The target is a bacterial Glu/Leu/Phe/Val dehydrogenase, represented by this sequence: MEIFNYMEKYNYEELVFFNDSKTGLKAITCIHSTKLGPSLGGTRLWNYKSESEAIEDVLRLARGMSLKSACAGLDLGGGKTVIIAAPKKLKAMNFSGGHTEDLLNL

The starting binder is a nanobody of 122 residues: EVQLVESGGGVVQPGGSLRLSCAASGFIFSIAAMYWYRQAAGIERELIASIDDDGNTEYVDSVKGRFTISRDNSENTMYLQMNSLRAEDTGLYYCAAFVVNYGLRVSPGLYWGQGTLVTVSS

Backbone model:
Amino acid sequence: MEIFNYMEKYNYEELVFFNDSKTGLKAITCIHSTKLGPSLGGTRLWNYKSESEAIEDVLRLARGMSLKSACAGLDLGGGKTVIIAAPKKLKAMNFSGGHTEDLLNL
Amino acid sequence: EVQLVESGGGVVQPGGSLRLSCAASGFIFSIAAMYWYRQAAGIERELIASIDDDGNTEYVDSVKGRFTISRDNSENTMYLQMNSLRAEDTGLYYCAAFVVNYGLRVSPGLYWGQGTLVTVSS
């Protein structure tokens, strides 16, 4: 897929890639349109076979949300997020939420 | 501000049940993916269950059939029903949310609760 050609053809605004190396989380957010108002959409978990499959899915879903919102008369633009790698591991490290060890040091 | 507050942890005998809750605020709960992690002493925090906005779920093998993740979008709350508890389930259980910034003044990323302790002992 030629991503920019597809985005230009259907008037997409943004693709945003998120990579959290600490947990292994990888996600793609698509913003199709903000013409009617803020973009909004759900977050899908799916077992994608490839990054290309995930990119195609998020693009279709986000545009579908724009059409759905417009048909329903909502003042929202279409967006969608897909998770392509779930957060699996978290190495021991200082989080604001790592309280057991912090409590013992008080 | 994003807040995740776990509750429902406690001491239970092997074979027992507990239900954990995660109350969420500061983001649009209904569009987020939600996660349960656990951390036993001396071990990395591990993902055990996940649920997306449509209610699709995934579990690690060690909890499949015993644990059930669910969500109630009207209460901004995620749950973990834990049945047939074993000693190896002892640990600190964390709620996590993947928050996406659709122009909502909240930084995108993975957010964590403070944890609730589950102790399975005879």
């Amino acid at each position: 897929m030629e991503i920019f050609n597809y985005m230009e053809k259907y008037n997409y605004e943004e693709l945003v890639f998120f990579n959290d190396s600490k947990t292994g989380l990888k996600a793609i957010t698509c913003i199709h349109s903000t013409k009617l108002g803020p973009s909004l959409g759900g977050t899908r978990l799916w077992n994608y076979k490839s990054e290309s499959e995930a990119i195609e899915d998020v693009l279709r879903l986000a545009r579908g949300m724009s059409l759905k919102s417009a048909c329903a008369g909502l003042d929202l633009g279409g967006g969608k997020t897909v998770i392509i790698a779930a957060p699996k591991k978290l190495k021991a490290m200082n989080f604001s939420g790592g309280h057991t060890e912090d409590l013992l040091n008080l | 501000e994003v807040q995740l507050v776990e509750s429902g942890g406690g001491v239970v005998q092997p074979g027992g049940s507990l239900r954990l809750s995660c109350a969420a605020s500061g983001f649009i709960f209904s569009i987020a993916a939600m996660y349960w992690y656990r951390q036993a002493a001396g071990i990395e925090r591990e993902l055990i269950a996940s649920i997306d906005d449509d209610g699709n779920t995934e579990y690690v093998d060690s909890v499949k059939g015993r644990f059930t993740i669910s969500r109630d979008n009207s209460e901004n709350t995620m749950y973990l029903q834990m049945n047939s508890l074993r000693a190896e389930d002892t640990g600190l259980y964390y709620c996590a949310a993947f928050v996406v910034n659709y122009g909502l003044r909240v930084s995108p990323g993975l957010y964590w609760g403070q944890g609730t302790l589950v102790t399975v002992s005879s």

The site combines a largely hydrophobic strand surface on the target (F18, L25, A27, T29, T81, I83) with target loops at S39–L45 and P87–F95. The binder's CDR3 covers the strands, CDR1 and CDR2 meet the first loop, and mainly framework residues meet the second. Numbering is sequential along each chain and follows no antibody scheme.

All structures and binding outcomes here are computed rather than measured. Each round is compared with the parent sequence, the best design up to that point.

## Round 1: I31T+D53Y

Binder I31 lies against target L40, G41 and G42, binder D53 against target G42 and T43, and both hydrogen-bond to the T43 backbone. In the modeled complex, I31T+D53Y binds far less favorably than the parent sequence and is discarded. The variant cannot be placed reliably on the target, so contacts cannot explain the loss, although tyrosine may be too bulky for this close backbone pairing.

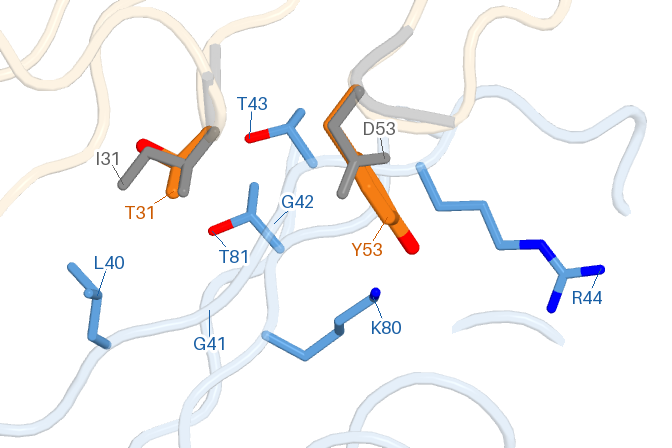
I31T+D53Y laid onto the parent pose, with old side chains gray, new ones orange and target residues, including L40–R44, blue. Throughout, dashed lines are the polar contacts of just the one model drawn; the text follows the consensus of the predictions, so the two can differ.

## Round 2: Y35F+V106P

Binder Y35 rests on target P87, while binder V106 has no lasting contact. The predicted effect of Y35F+V106P is an improvement, and both replacements are carried forward. F35 now meets target L45, as does binder A33, while P106 stays off the target. Losing the hydroxyl may suit this nonpolar neighborhood, and proline may stiffen CDR3, but their contributions cannot be separated.

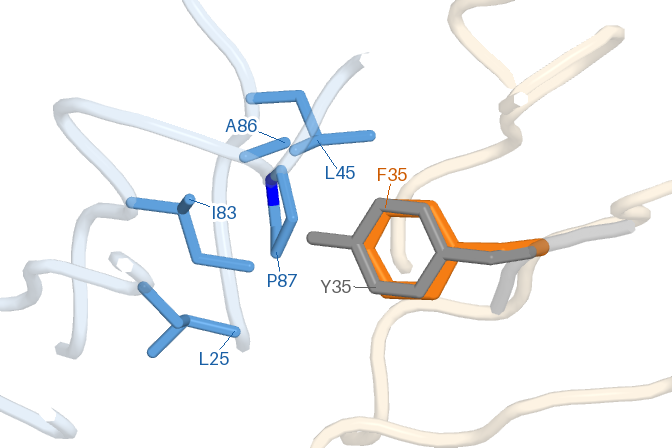
Y35F among target L25, L45, I83, A86 and P87.

## Round 3: F98W+V100S+P108M+L110M

Binder F98 covers target F18, L25, A27 and I83. Binder V100 grazes target T29 and T81, P108 touches target F18, and L110 touches target T23 and L25. The four replacements amount to no clear change in predicted binding and are not kept. W98 additionally reaches target T43 and T81, S100 hydrogen-bonds to T43, and binder R105 gains a salt bridge with target E14. Additional contacts evidently need not bring an advantage.

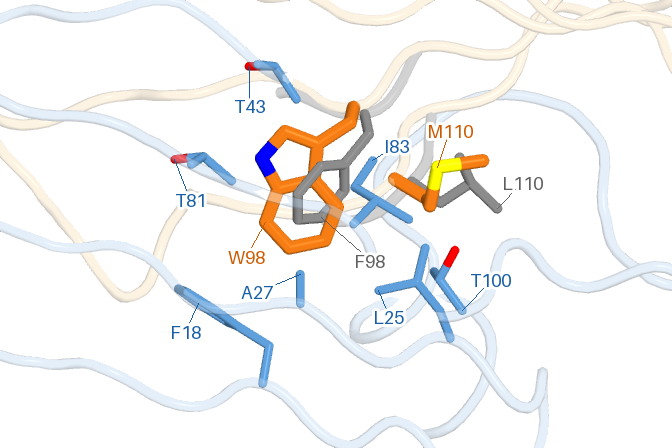
F98W and L110M with target residues including F18, L25, T43 and T100.

## Round 4: L104R

Binder L104, in CDR3, makes no persistent contact with the target. L104R is of interest because it improves predicted binding, and it enters the parent sequence. The arginine only brushes target P38, S39 and L40, while binder Y102 gains contact with target I31. A charged side chain may suit this peripheral position better than leucine, but the contacts offer little explanation.

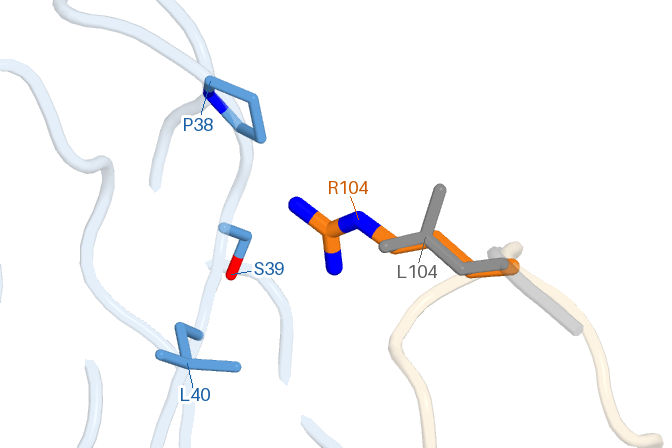
L104R beside target P38, S39 and L40.

## Round 5: I31T

I31T now appears alone, replacing the binder isoleucine that lies across target L40, G41 and G42. The computed verdict is a loss, so isoleucine stays. Threonine preserves these contacts and the hydrogen bonds to target T43, although binder A33 loses target L45. The smaller, more polar side chain probably covers this leucine and glycine surface less well.

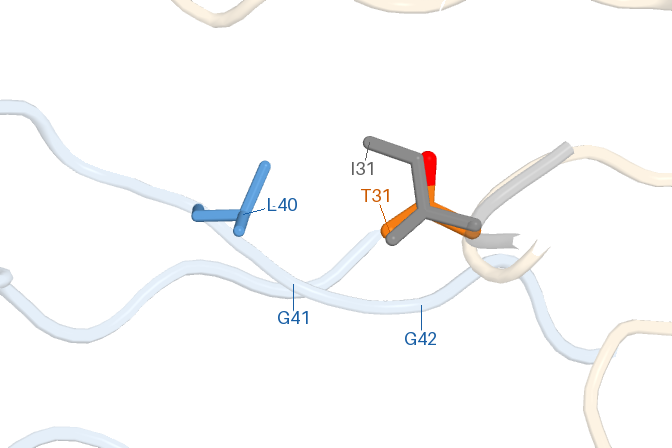
I31T against target L40, G41 and G42.

## Round 6: D53S

Binder D53 sits against target G42 and pairs its backbone with that of target T43. With D53S, the binder is predicted to hold about as tightly, and the parent sequence stands. Serine keeps the pairing and adds a hydrogen bond to the T43 backbone, which suggests that the negative charge is dispensable.

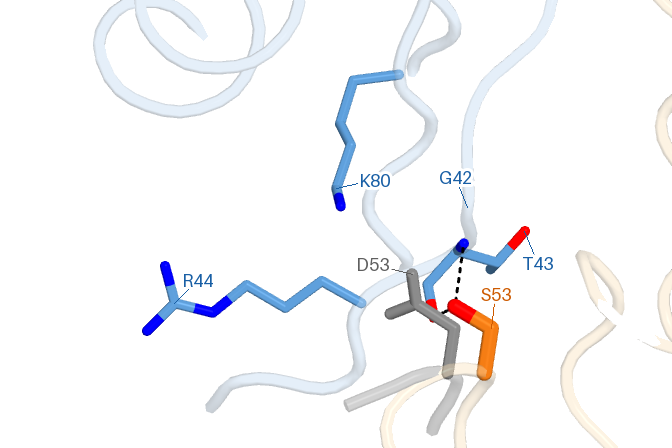
D53S near target G42, T43, R44 and K80.

## Round 7: D52G+P108M

Binder D52 contacts target R44 and L45 and hydrogen-bonds to the L45 backbone, while binder P108 touches target F18. In the model, D52G+P108M binds about as favorably as the parent sequence and is not adopted. The binder repositions, with M108 still on F18 and G52 scarcely touching the target. Binder N56 takes over the hydrogen bond to L45, perhaps compensating for the missing aspartate.

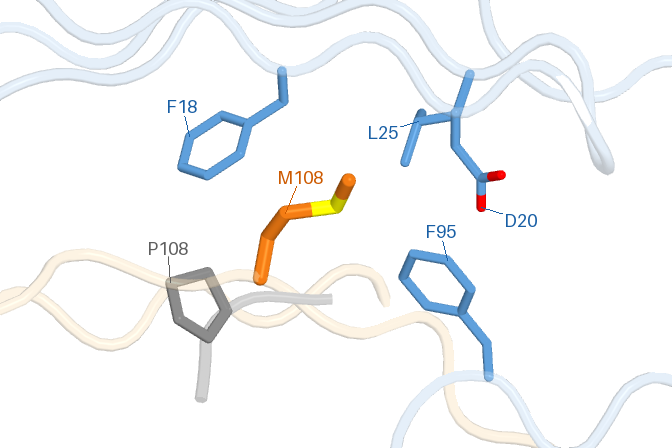
P108M with target F18, D20, L25 and F95.

## Round 8: F35Y+P108M

Binder F35 contacts target L45, and binder P108 contacts target F18. The computed effect of F35Y+P108M is a large reduction in binding, and the pair is dropped. Y35 returns to target P87, M108 spreads over target V16, F18 and T29, and several contacts elsewhere disappear. Since P108M is tolerated in rounds 3 and 7, the restored hydroxyl is the likelier cause, though it is not tested alone.

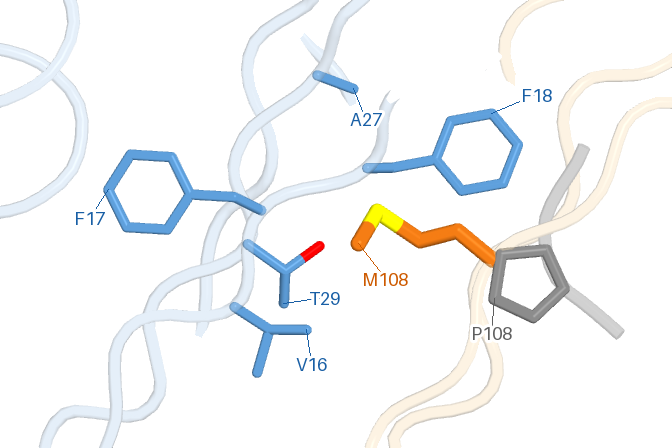
P108M with target V16, F17, F18, A27 and T29.

## Round 9: F98L

The ring of binder F98 spans target F18, L25, A27 and I83. F98L represents a predicted loss for binding, so the parent sequence is unchanged. Leucine retains L25 and I83 but no longer reaches F18 or A27, and binder A33 and F35 lose target L45. The smaller side chain probably leaves part of the hydrophobic strand surface uncovered.

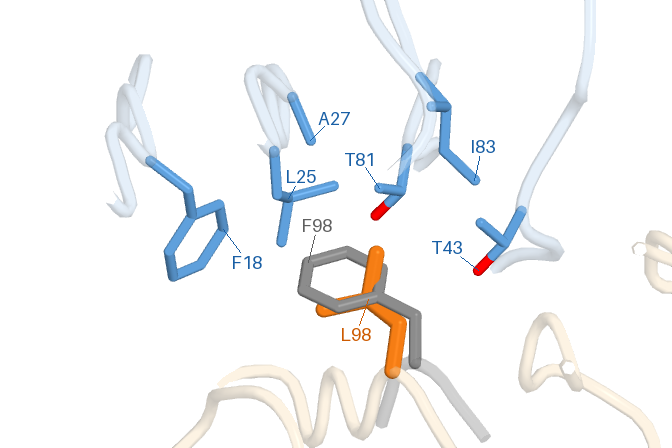
F98L with target residues including F18, L25, A27 and I83.

## Round 10: S50I+F98T+V100S+R104H

Binder F98 covers the hydrophobic patch and V100 contacts target T29 and T81, while binder S50 and R104 lightly touch target L45 and P38–L40, respectively. This combination is notable for severely impairing predicted binding and is discarded. In an altered pose, I50 meets target L45 and H104 meets target T34, but T98 and S100 all but lose contact. Giving up nonpolar cover of the strands is a plausible cause, although no replacement is isolated.

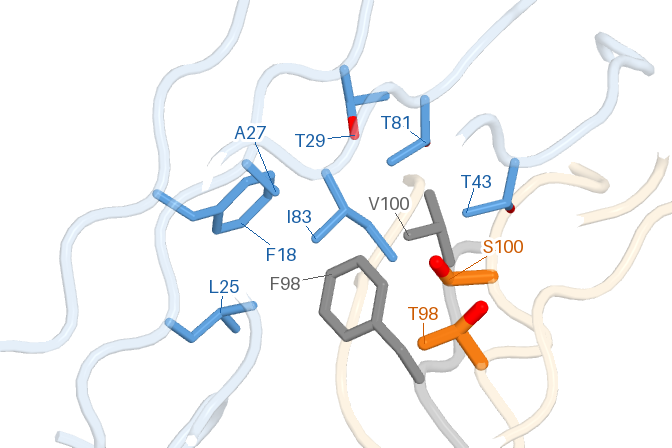
F98T and V100S with target residues including F18, T29, T81 and I83.

## Round 11: D53Q

D53Q lengthens the binder side chain that sits against target G42 and T43. The model returns a large loss, and aspartate remains. Glutamine hydrogen-bonds to the T43 backbone, but the main-chain pairing at this position disappears, the binder moves, and binder Y37 loses its hydrogen bond to target P87. The longer side chain seems not to fit so near the loop.

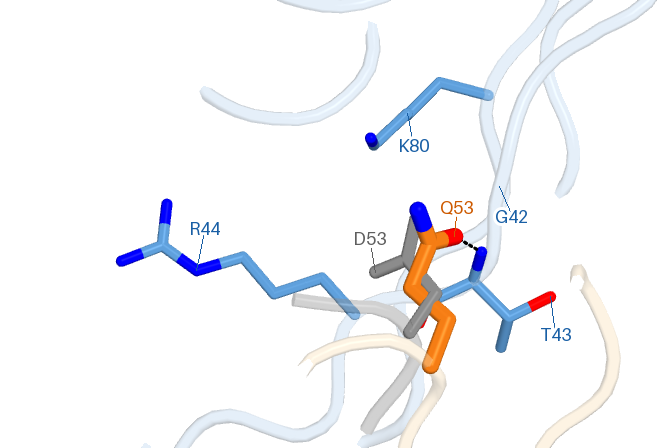
D53Q beside target G42, T43, R44 and K80.

## Round 12: D52G+D53S+F98L+P108M

Binder D52 and D53 line target G42–L45, binder F98 covers target F18, L25, A27 and I83, and binder P108 touches F18. With all four replaced, the binder is predicted to hold more tightly, and this variant becomes the parent sequence.

In the adjusted pose, L98 keeps L25 and I83, while M108 covers F18 and A27, the residues that leucine gives up. Binder S53 and N56 hydrogen-bond to the backbones of target T43 and L45, respectively. These replacements are neutral or unfavorable in rounds 6, 7 and 9, so the gain appears to depend on their combination, possibly through complementary packing of L98 and M108.

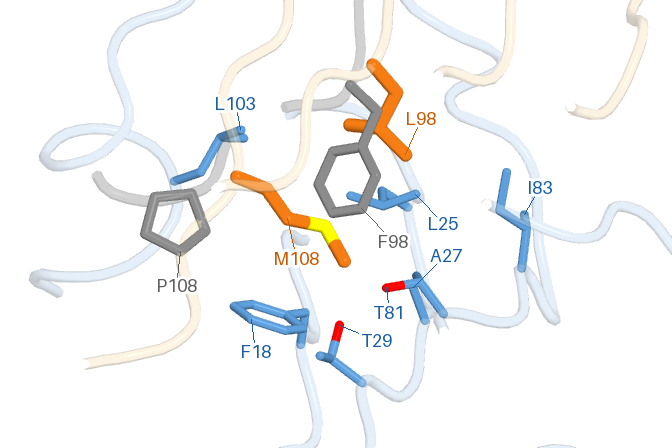
F98L and P108M with target residues including F18, L25, A27 and I83.

## Round 13: S53L

Binder S53 contacts target G42 and bonds to the target T43 backbone through both its main chain and its hydroxyl. In the modeled complex, S53L binds far less favorably than the parent sequence and is rejected. Leucine reaches target R44 but cannot make the side-chain bond, and binder I31 loses one of its bonds to T43. As with glutamine and tyrosine, added bulk is the likely difficulty.

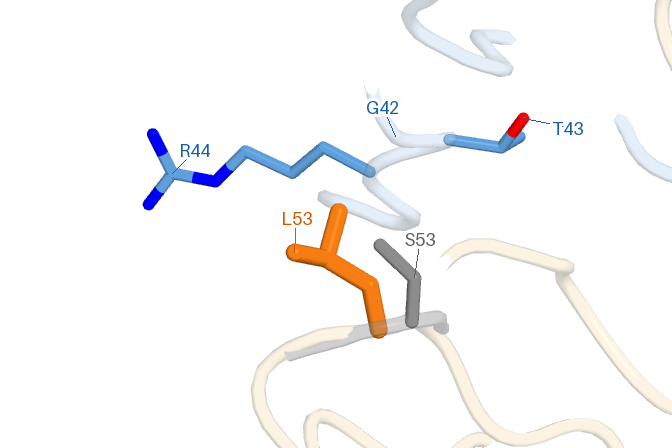
S53L against target G42, T43 and R44.

## Round 14: I28V+Y102F

Binder I28 touches target L40. Binder Y102 lies among target T29, I31, S39–G41, G79 and K80, and hydrogen-bonds to target G41 and T81. The predicted effect of I28V+Y102F is a reduction in binding, and neither is kept. F102 preserves much of the packing but none of these hydrogen bonds, and V28 falls out of contact. The missing hydroxyl probably matters, though the shorter valine may contribute.

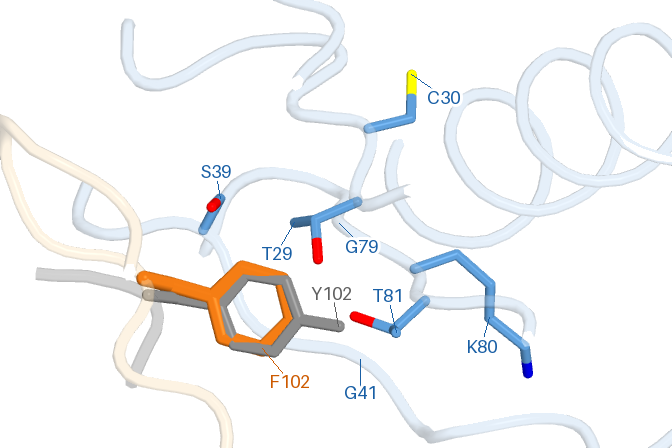
Y102F among target residues including T29, S39, G41 and T81.

## Round 15: F35L

In the current parent sequence, binder F35 rests on target P87. F35L is assessed as a loss in predicted binding, so phenylalanine stays. Leucine leaves P87 and only grazes target A86, which suggests that the reach and flat face of an aromatic ring are useful here.

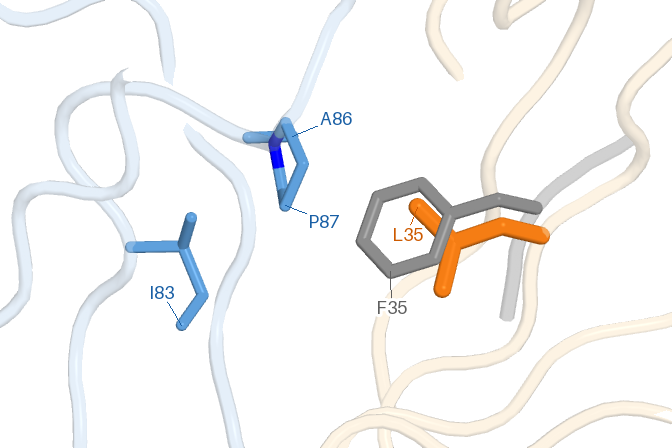
F35L near target I83, A86 and P87.

## Round 16: S107L

Binder S107 makes only glancing contact with target F18. With S107L, the binder is expected to hold less tightly, and serine is retained. Leucine gains packing against target V16, F18 and T29, but binder P106 loses V16, binder I31 loses target L40, and binder Y102 stops packing against target K80. The new side chain may compete for a surface that its neighbors already occupy.

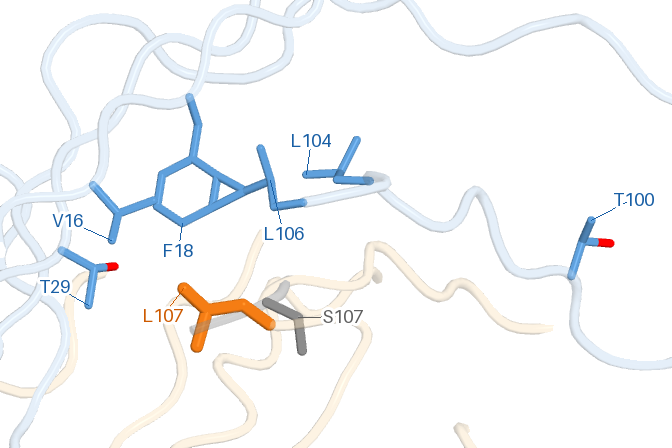
S107L with target residues including V16, F18 and T29.

## Round 17: G52L+N56T

Binder G52 lightly touches target T43 and L45, while binder N56 bonds to the L45 backbone and contacts target W46. G52L+N56T amounts to a large predicted loss and is discarded. L52 meets target R44 and L45, T56 disengages, and the displaced binder loses the backbone pairing of its I31 with target T43 and the bond from its Y37 to target P87. Crowding at position 52, loss of the asparagine amide, or both could be responsible.

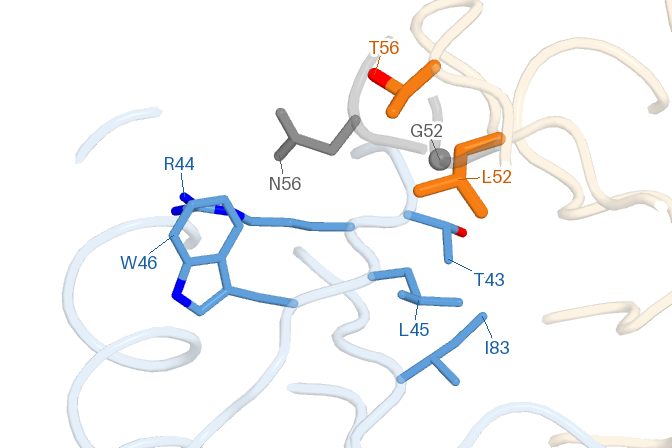
G52L+N56T with target T43, R44, L45, W46 and I83.

## The resulting design

The best design comes from round 12. It carries Y35F+D52G+D53S+F98L+L104R+V106P+P108M, has a confidently modeled interface, and is predicted to bind far better than the starting nanobody.

Its sequence is: EVQLVESGGGVVQPGGSLRLSCAASGFIFSIAAMFWYRQAAGIERELIASIGSDGNTEYVDSVKGRFTISRDNSENTMYLQMNSLRAEDTGLYYCAALVVNYGRRPSMGLYWGQGTLVTVSS

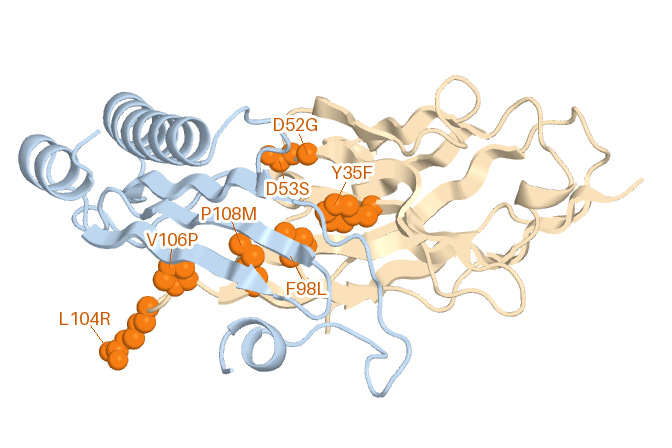
The final complex, with the target pale blue, the binder pale orange and side chains that differ from the start as orange spheres.

Along target L40–W46, the predictions favor a close approach to the backbone. Binder position 31 does better with isoleucine than threonine, and position 53 calls for a small polar residue, serine or aspartate. Binder G52 is accompanied by N56, which supplies the hydrogen bond to target L45. Binder Y102 links this loop to target T81 through its hydroxyl and appears worth preserving.

On the target strands, the predictions favor continuous hydrophobic cover of F18, L25, A27 and I83, shared in the best design by binder L98 and M108, with V100 and P106 alongside. Near target P87, they favor phenylalanine at binder position 35, while framework Y37, R45, L47 and W112 hold the target P87–F95 loop. At the periphery, arginine is preferred to leucine at binder position 104.

The predictions argue against larger side chains at binder position 53, leucine at 107, and shrinking position 98 without compensation. Less certainly, because the evidence comes from combined replacements, they also disfavor a hydroxyl on the ring at 35, small polar residues at both 98 and 100, and leucine at 52 with threonine at 56. Throughout, added contacts appear to count for less than side chains that fit together and preserve the backbone hydrogen bonds.